The target is imidazole glycerol phosphate synthase subunit HisH from the Terrabacteria group.

Target sequence: MKTRRPRIAVIDYGAGNLRSICRALSAVGAVPEVSADPLAVRTADGVVLPGVGAAGASMERLRESALVAPLHAALAAGKPFLGVCLGMQLLYGHQEEGDTEGLGVLPGRVRSLGPGVKVPQIGWNRVRLVADGPLGRAGDDYDAYFVHSFIAEGVDPVDVVALSRYGEVFPSVVARGAVWGTQFHPEKSGDAGLGIVRTWVGLANVGEPLAPAAAEPVAKAVPA

Starting minibinder sequence: MYTDKEKLKIIDELLENLKKEKYKEFVDIIDEVRKRSPNGVFPQAFVDSSRRLLKLPWNETTKRKLKHNLFVLKMFLIIKAEGEQ

Modelled complex:
């Protein structure tokens, strides 16, 4: 088994600034490769689906680039995957924005933040771990940078790693094996965010993922 | 029907039943929660996830996942209550 820097396909499916996520990946020892090519998804050690655009337009872009089937295959094979903001949301089926379907690989749906708060949420907010795992212990928390108008609901609680509150409680980190999602932008969240990226990149290391802690992914949705 | 405090008590009872390996009591409580309201006591996603896990052998992996589901629901209720203060 040779040790080399993991190659991470960063999916470019529309208007968005990918510099921050690529910089974060590089800082933790990965080799980010920005691409819209299905071959990049098939051959990379891990895949990042960043948060750009509206759900409907983004799914249309993925279809136009023939990326949906390769992404489904990578997800089904358990290839390390990190969905950031919109990319986390697209792990789910129904997307209220644009009345469209995401990749639909985790149970749940995506809807707008409820009434009584300013939408979008923009700024730093707490991320509360709900279980022991590679990110820390149940009850640990840290601040992360959020910019979003929609949340996942009906999520399988076995997939939930962290919760946050902004008017209502919502899942802010999900994981099923090496398939992770964050509602916040870890690439904009300081040392804590960089730590999350580093831990996830460790799952993409060639042939030697870190052993998971006690918390475990596999099942259905967080209570709504 | 149930207040959040009552839900927390049920969650703690379920956790104790797992710890003491009182599996019939655990299943009985899950079944009672489901029968009272599909959306009234605990979220449907929690009920569905837990029922699926209960069809698996009662090994350490299954117990760990059931405990995880209960902790997610417990933390959800705690965080919700903090926001209502």
């Amino acid at each position: 088994m040779k040790t080399r820097r993991p190659r991470i396909a960063v999916i470019d499916y529309g208007a968005g600034n990918l510099r921050s996520i690529c910089r974060a990946l590089s800082a933790v020892g990965a080799v980010p490769e920005v691409s819209a090519d299905p071959l990049a998804v098939r051959t990379a050690d891990g895949v990042v689906l960043p948060g750009v655009g509206a759900a409907g337009a983004s799914m249309e872009r993925l279809r136009e680039s023939a990326l949906v089937a390769p992404l489904h295959a990578a997800l089904a094979a358990g290839k390390p995957f990190l969905g950031v903001c919109l990319g986390m949301q697209l792990l789910y089926g129904h997307q209220e924005e644009g009345d469209t379907e995401g990749l639909g690989v985790l149970p749940g749906r995506v809807r707008s933040l409820g009434p009584g708060v300013k939408v979008p949420q923009i700024g730093w907010n707490r991320v509360r771990l709900v279980a022991d795992g590679p990110l820390g212990r149940a009850g640990d928390d840290y601040d992360a940078y959020f910019v979003h108008s929609f949340i996942a609901e009906g999520v399988d609680p076995v997939d939930v790693v962290a919760l946050s509150r902004y008017g209502e409680v919502f899942p802010s980190v999900v994981a099923r094996g090496a398939v992770w999602g964050t509602q916040f932008h870890p690439e904009k969240s300081g040392d804590a965010g960089l730590g999350i990226v580093r831990t996830w990149v460790g799952l993409a290391n060639v042939g030697e993922p870190l052993a998971p802690a006690a918390a475990e992914p596999v099942a259905k949705a967080v209570p709504a | 029907m149930y207040t959040d405090k009552e839900k927390l008590k049920i969650i703690d009872e379920l956790l104790e039943n797992l710890k003491k390996e009182k599996y019939k009591e655990f299943v009985d409580i899950i079944d009672e929660v489901r029968k009272r309201s599909p959306n009234g006591v605990f979220p449907q996603a929690f009920v569905d996830s837990s029922r699926r896990l209960l069809k698996l052998p009662w090994n350490e992996t299954t117990k760990r996942k059931l405990k995880h589901n209960l902790f997610v629901l417990k933390m959800f209720l705690i965080i919700k209550a903090e926001g209502e203060q």

All structures and effects on binding are computed estimates, and none has been tested experimentally.

## Variant 1

Changing the binder's H to K at position 68 and V to Y at position 72, both in helix 4, is predicted to be very harmful. H68 hydrogen-bonds to the target backbone at P157 and V160, whereas K68 keeps only the packing against target V158. The larger Y72 trades target V130 for L163. The binder shifts, and its A45 and S49 lose their contacts with target G154, D156 and P157. Lost hydrogen bonds, added bulk or both may be responsible.

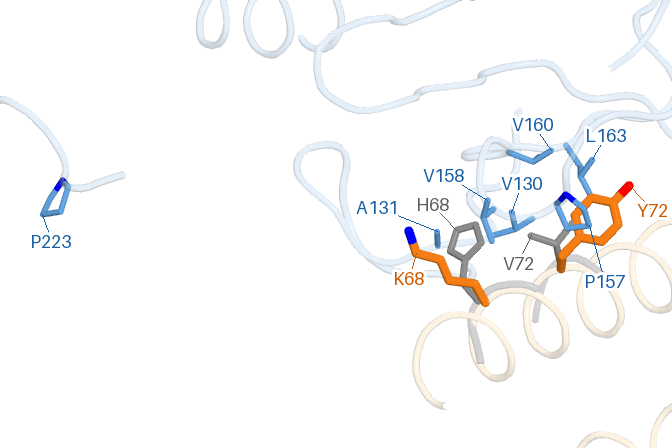
Binder V to Y at position 72 and H to K at position 68, with old side chains gray, new ones orange and target residues, including V130, P157, V158 and V160, blue. Each close-up shows one of several predicted models, with close polar atoms joined by dashes; only those that persist from model to model count as bonds in the text.

## Variant 2

The combination of P to M at position 43, N to E at position 69, V to H at position 72 and E to W at position 82 is strongly disfavored by the calculation. No reliable binding geometry emerges. In the baseline, N69 hydrogen-bonds to the backbone of target V158, V72 sits against a nonpolar patch, and E82 pairs with target R128. Disturbing any of these could contribute.

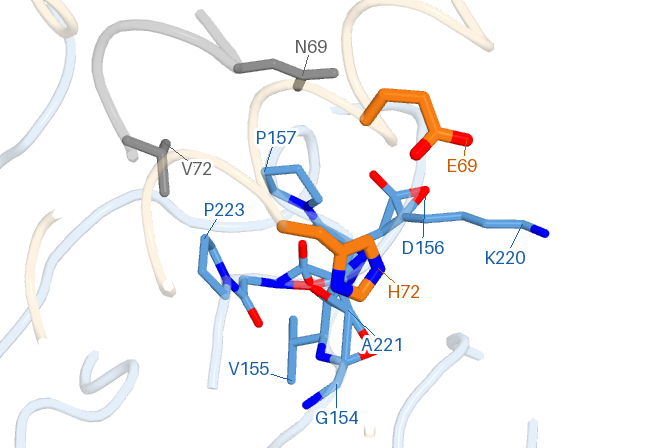
V to H at position 72 and N to E at position 69, overlaid on the baseline pose near target G154 to P157.

## Variant 3

Mutating F to Y at position 46 and R to Q at position 52, both in helix 3, is inferior by the score. Y46 rests against target P157, which F46 only grazes, while the neutral Q52 gives up the salt bridge to target D156. The loss may reflect the missing charge or the added hydroxyl, which this pairing cannot separate.

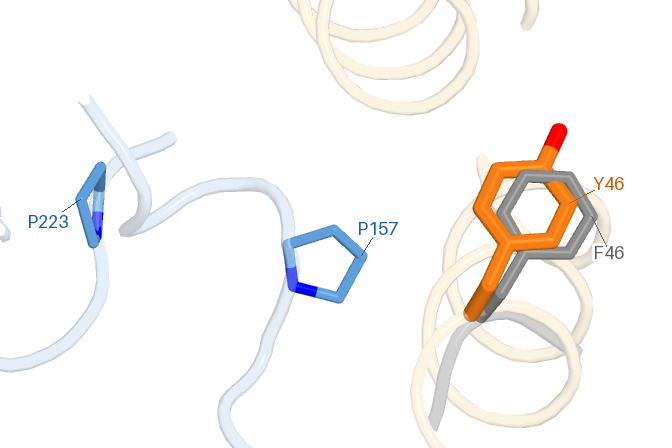
F to Y at position 46, with target P157 and P223.

## Variant 4

Two helix 4 mutations, T to E at position 61 and F to R at position 71, are predicted to be harmless but bring no gain. Position 61 makes no persistent target contact, and R71 only brushes target V130, as F71 does. Such peripheral sites appear to tolerate charge. The baseline is retained.

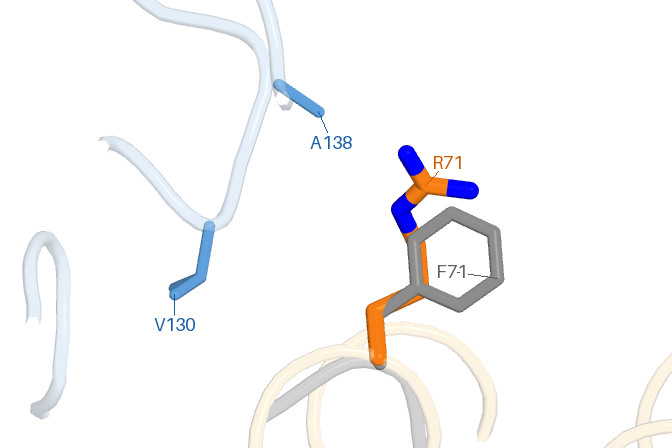
F to R at position 71, with target V130 and A138.

## Variant 5

Substituting P to K at position 38, in a loop, and A to G at position 81, in helix 4, leaves the score essentially unchanged. Neither site engages the target before or after, which probably explains the indifference. The mutations are not kept.

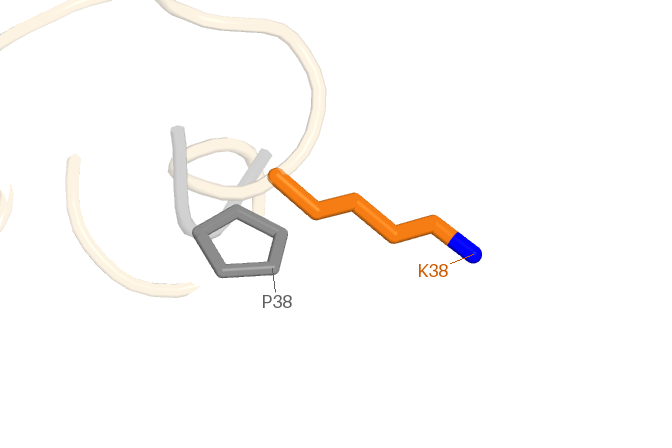
P to K at position 38, with no target residue near enough to be drawn.

## Variant 6

Together, R to N at position 52, K to Y at position 65, F to M at position 71 and I to T at position 79 are disfavored by the calculation. N52 loses the salt bridge to target D156, Y65 preserves packing on target V158, and M71 stays marginal. I79 lies against target R128, L163, R165 and V169, whereas the smaller, polar T79 hydrogen-bonds to R128 but releases L163. Reduced nonpolar packing is one plausible cost, which a new salt bridge from binder E82 to target R126 does not offset.

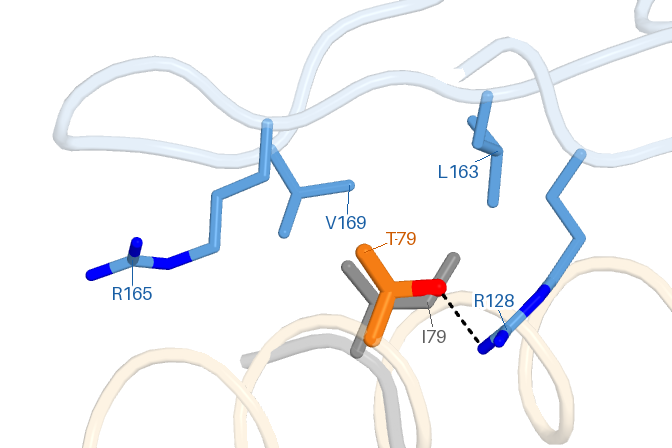
I to T at position 79, with target R128, L163, R165 and V169.

## Variant 7

Pairing F to W at position 71 with I to D at position 79 is predicted to be severely harmful. The model cannot place the binder with confidence. Although target R128 and R165 might seem to invite an acid, I79 also covers L163 and V169, and a carboxylate is costly to bury against such residues. The bulky W71 may contribute as well.

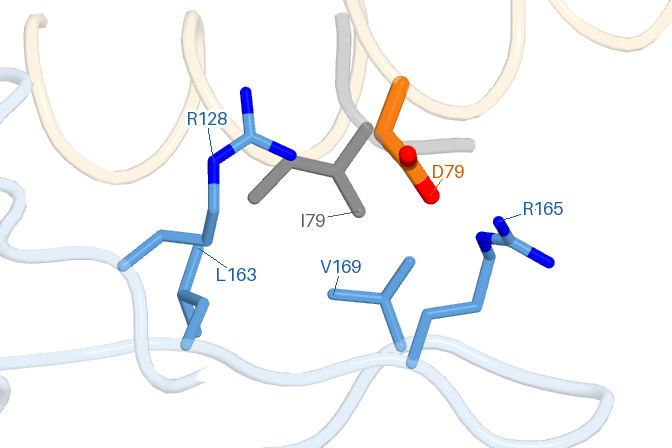
I to D at position 79, overlaid on the baseline pose with target R128, L163, R165 and V169.

## Variant 8

The variant carrying V to F at position 72 and F to S at position 76 is inferior by the score. Like tyrosine earlier, F72 exchanges target V130 for L163, and binder N69 loses its hydrogen bond to the target V158 backbone. S76 only skims target L163 and V169, whereas F76 packs against V169. This suggests excess bulk at one site, too little at the other, or both.

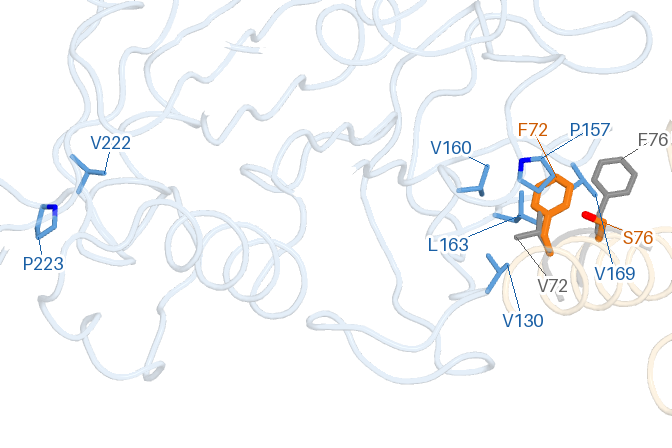
V to F at position 72 and F to S at position 76, with target V130, P157, V160, L163 and V169.

## Variant 9

Changing R to K at position 52 and F to I at position 76 is neutral in the calculation. I76 keeps target V169 and adds L163, so an aliphatic side chain seems adequate here. K52 retains a positive charge but no stable contact with target D156. The salt bridge therefore appears dispensable, unless I76 compensates for its loss. The baseline stands.

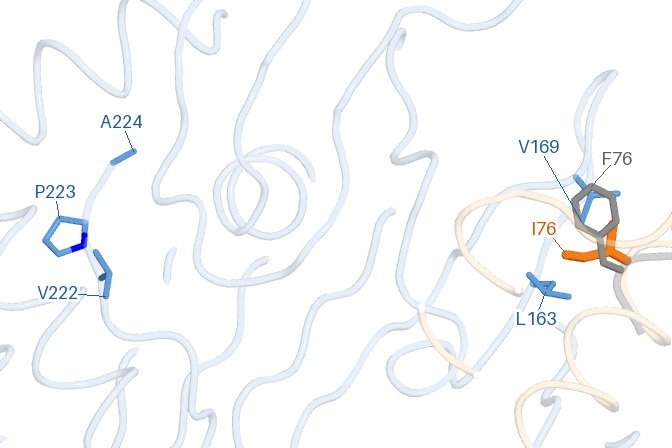
F to I at position 76, with target L163 and V169.

## Variant 10

Mutating P to Y at position 43, in helix 3, and L to G at position 56, in a loop, is predicted to be helpful. Neither position has a lasting target contact in either design, so direct interactions do not explain the gain. The binder shifts and its V41 now packs against target E153, perhaps because exchanging a proline and introducing a glycine alter backbone preferences. Both mutations enter the baseline.

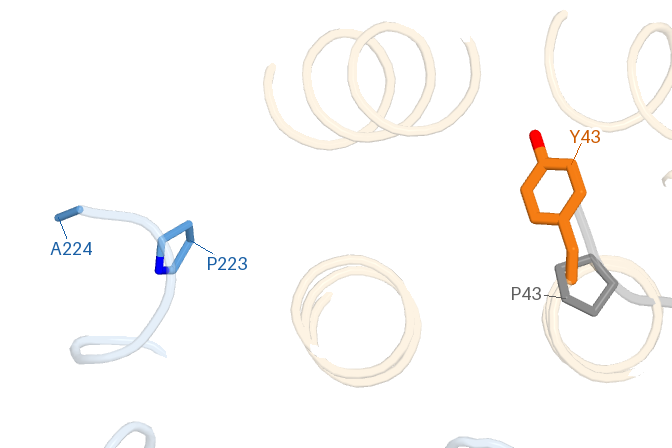
P to Y at position 43, with target P223 and A224.

## Variant 11

N to Y at position 69 with M to I at position 75 is far inferior by the score. Y69 lies against target P157 and V158 but lacks the hydrogen bond that N69 makes to the V158 backbone. I75 keeps target V130 and L163 and adds R128. Binder A45 and S49 also lose their target contacts, suggesting that one or both helix 4 mutations disturb the seating of helix 3.

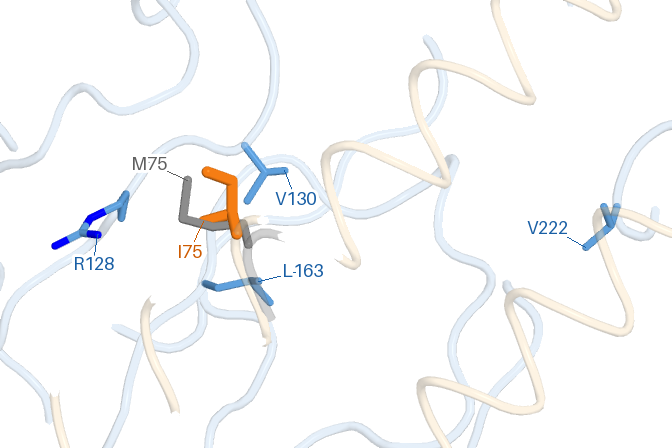
M to I at position 75, with target R128, V130 and L163.

## Variant 12

The calculation strongly disfavors S to R at position 49 combined with K to S at position 80. S49 hydrogen-bonds to target D156 and fits against P157. R49 forms a salt bridge with D156 but leaves P157, and binder A45 loses target G154. Position 80 only grazes target V169 either way. Despite its complementary charge, arginine may be too long for this close approach.

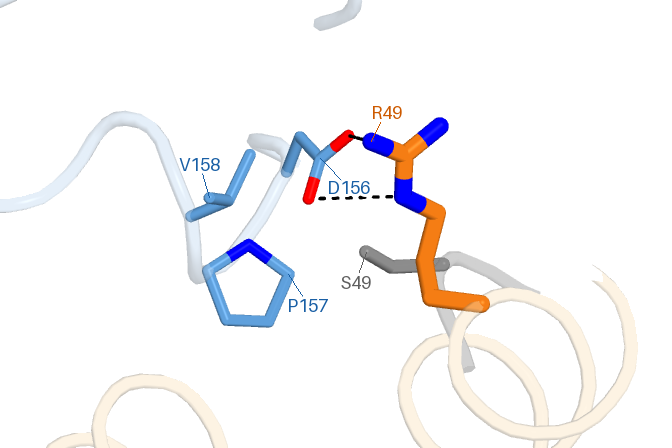
S to R at position 49, with target D156, P157 and V158.

## Variant 13

Introducing F to H at position 46, N to L at position 69, F to Y at position 71 and M to Y at position 75 is predicted to be highly harmful. H46 gains packing on target P157, but L69 cannot supply the side-chain hydrogen bond to the target V158 backbone. Both tyrosines reach target A138, and Y75 abandons target L163. The binder moves, separating its V41, A45 and S49 from target E153, G154 and P157, respectively. The new packing seems to come at the expense of the original fit.

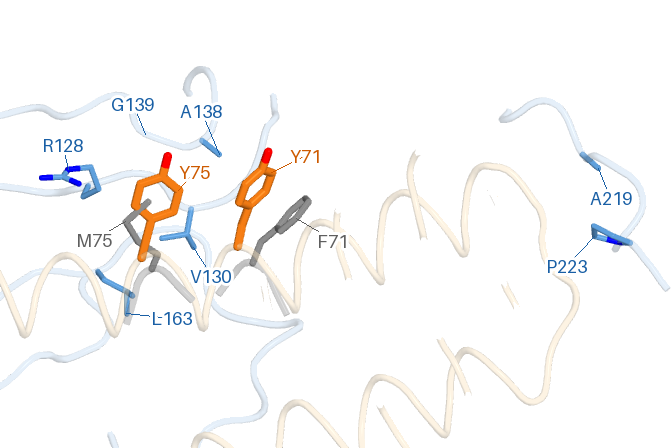
M to Y at position 75 and F to Y at position 71, with target R128, V130, A138, G139 and L163.

## Variant 14

A set comprising H to M at position 68, V to W at position 72, F to M at position 76 and E to Q at position 82 is heavily disfavored by the calculation. The placement of the binder becomes uncertain. M68 cannot reproduce the histidine's hydrogen bonds, W72 puts a large ring where valine fits, and Q82 lacks the charge that pairs with target R128. No single mutation can be assigned the loss.

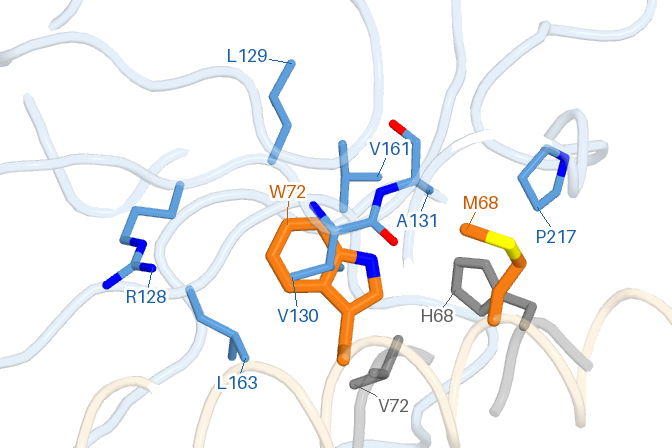
V to W at position 72 and H to M at position 68, overlaid on the baseline pose near target R128 to A131 and L163.

## Variant 15

The variant with Y to L at position 23, R to D at position 36, D to K at position 48 and F to R at position 71 is superior by the score. The first two sites, in helix 2, and the third, in helix 3, make no sustained target contact. R71 packs against target A131, whereas F71 only brushes V130. Binder K65 firms up against target V158, and M75 reaches target R128. R71 appeared in the neutral variant 4, so it cannot be credited alone, and the remote mutations may act indirectly. All four are carried forward.

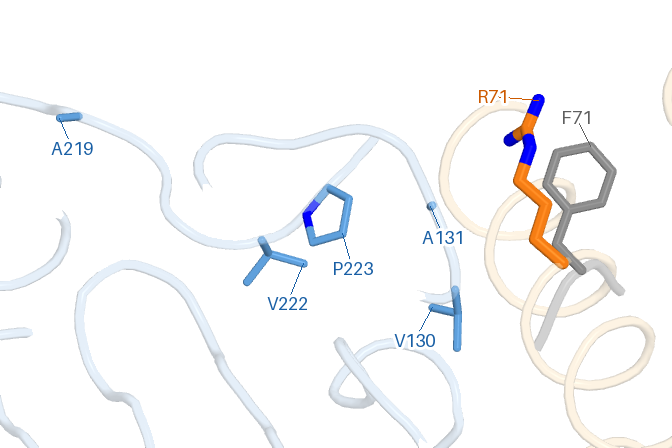
F to R at position 71, with target V130 and A131.

## Variant 16

Mutating A to N at position 45 and I to Y at position 79 is predicted to be strongly harmful. N45 stays against target G154 and adds a hydrogen bond to the V155 backbone. Y79 retains the isoleucine's partners, adds target S164 and hydrogen-bonds to target L163 and R165. Binder F42 also reaches target L163 and V169. These richer contacts do not explain the outcome, although larger polar groups might bring strain or desolvation costs.

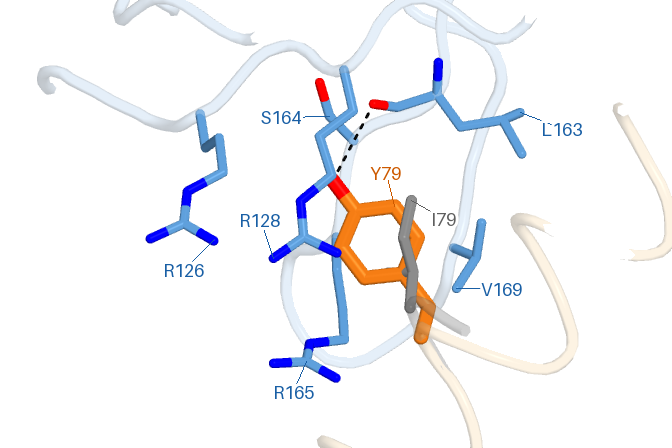
I to Y at position 79, with target R128, L163, S164, R165 and V169.

## Final design and target preferences

Variant 15 is the best design overall. It is superior to the start by the score and has a confidently modeled interface. It carries the mutations at positions 43 and 56 from variant 10 together with its own at 23, 36, 48 and 71.

Final sequence: MYTDKEKLKIIDELLENLKKEKLKEFVDIIDEVRKDSPNGVFYQAFVKSSRRLLKGPWNETTKRKLKHNLRVLKMFLIIKAEGEQ

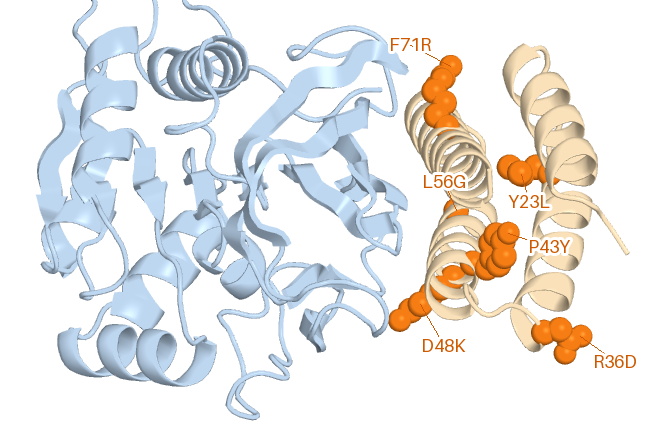
The final complex, with the target pale blue, the binder pale orange and side chains that differ from the start as orange spheres.

Because every variant combines mutations, preferences at individual positions are inferences. The predictions favor a binder whose helix 4 covers the target's nonpolar V130, P157, V160, L163 and V169, using compact V72, flexible M75, a sizable hydrophobe such as F or I at 76, and aliphatic I79. They also favor H68 and N69, which hydrogen-bond to the target backbone at P157, V158 and V160, and small A45 and S49 against target G154, D156 and P157. At the edges, binder E82 pairs with target R128 and binder R52 with target D156, although lysine appears acceptable at 52.

The calculation disfavors variants with aromatic rings at 72, polar or larger residues at 79, replacements of H68 or N69, or longer side chains at 45 or 49, even when new contacts form. The predicted gains come from leaving this core intact and varying peripheral or noncontacting positions.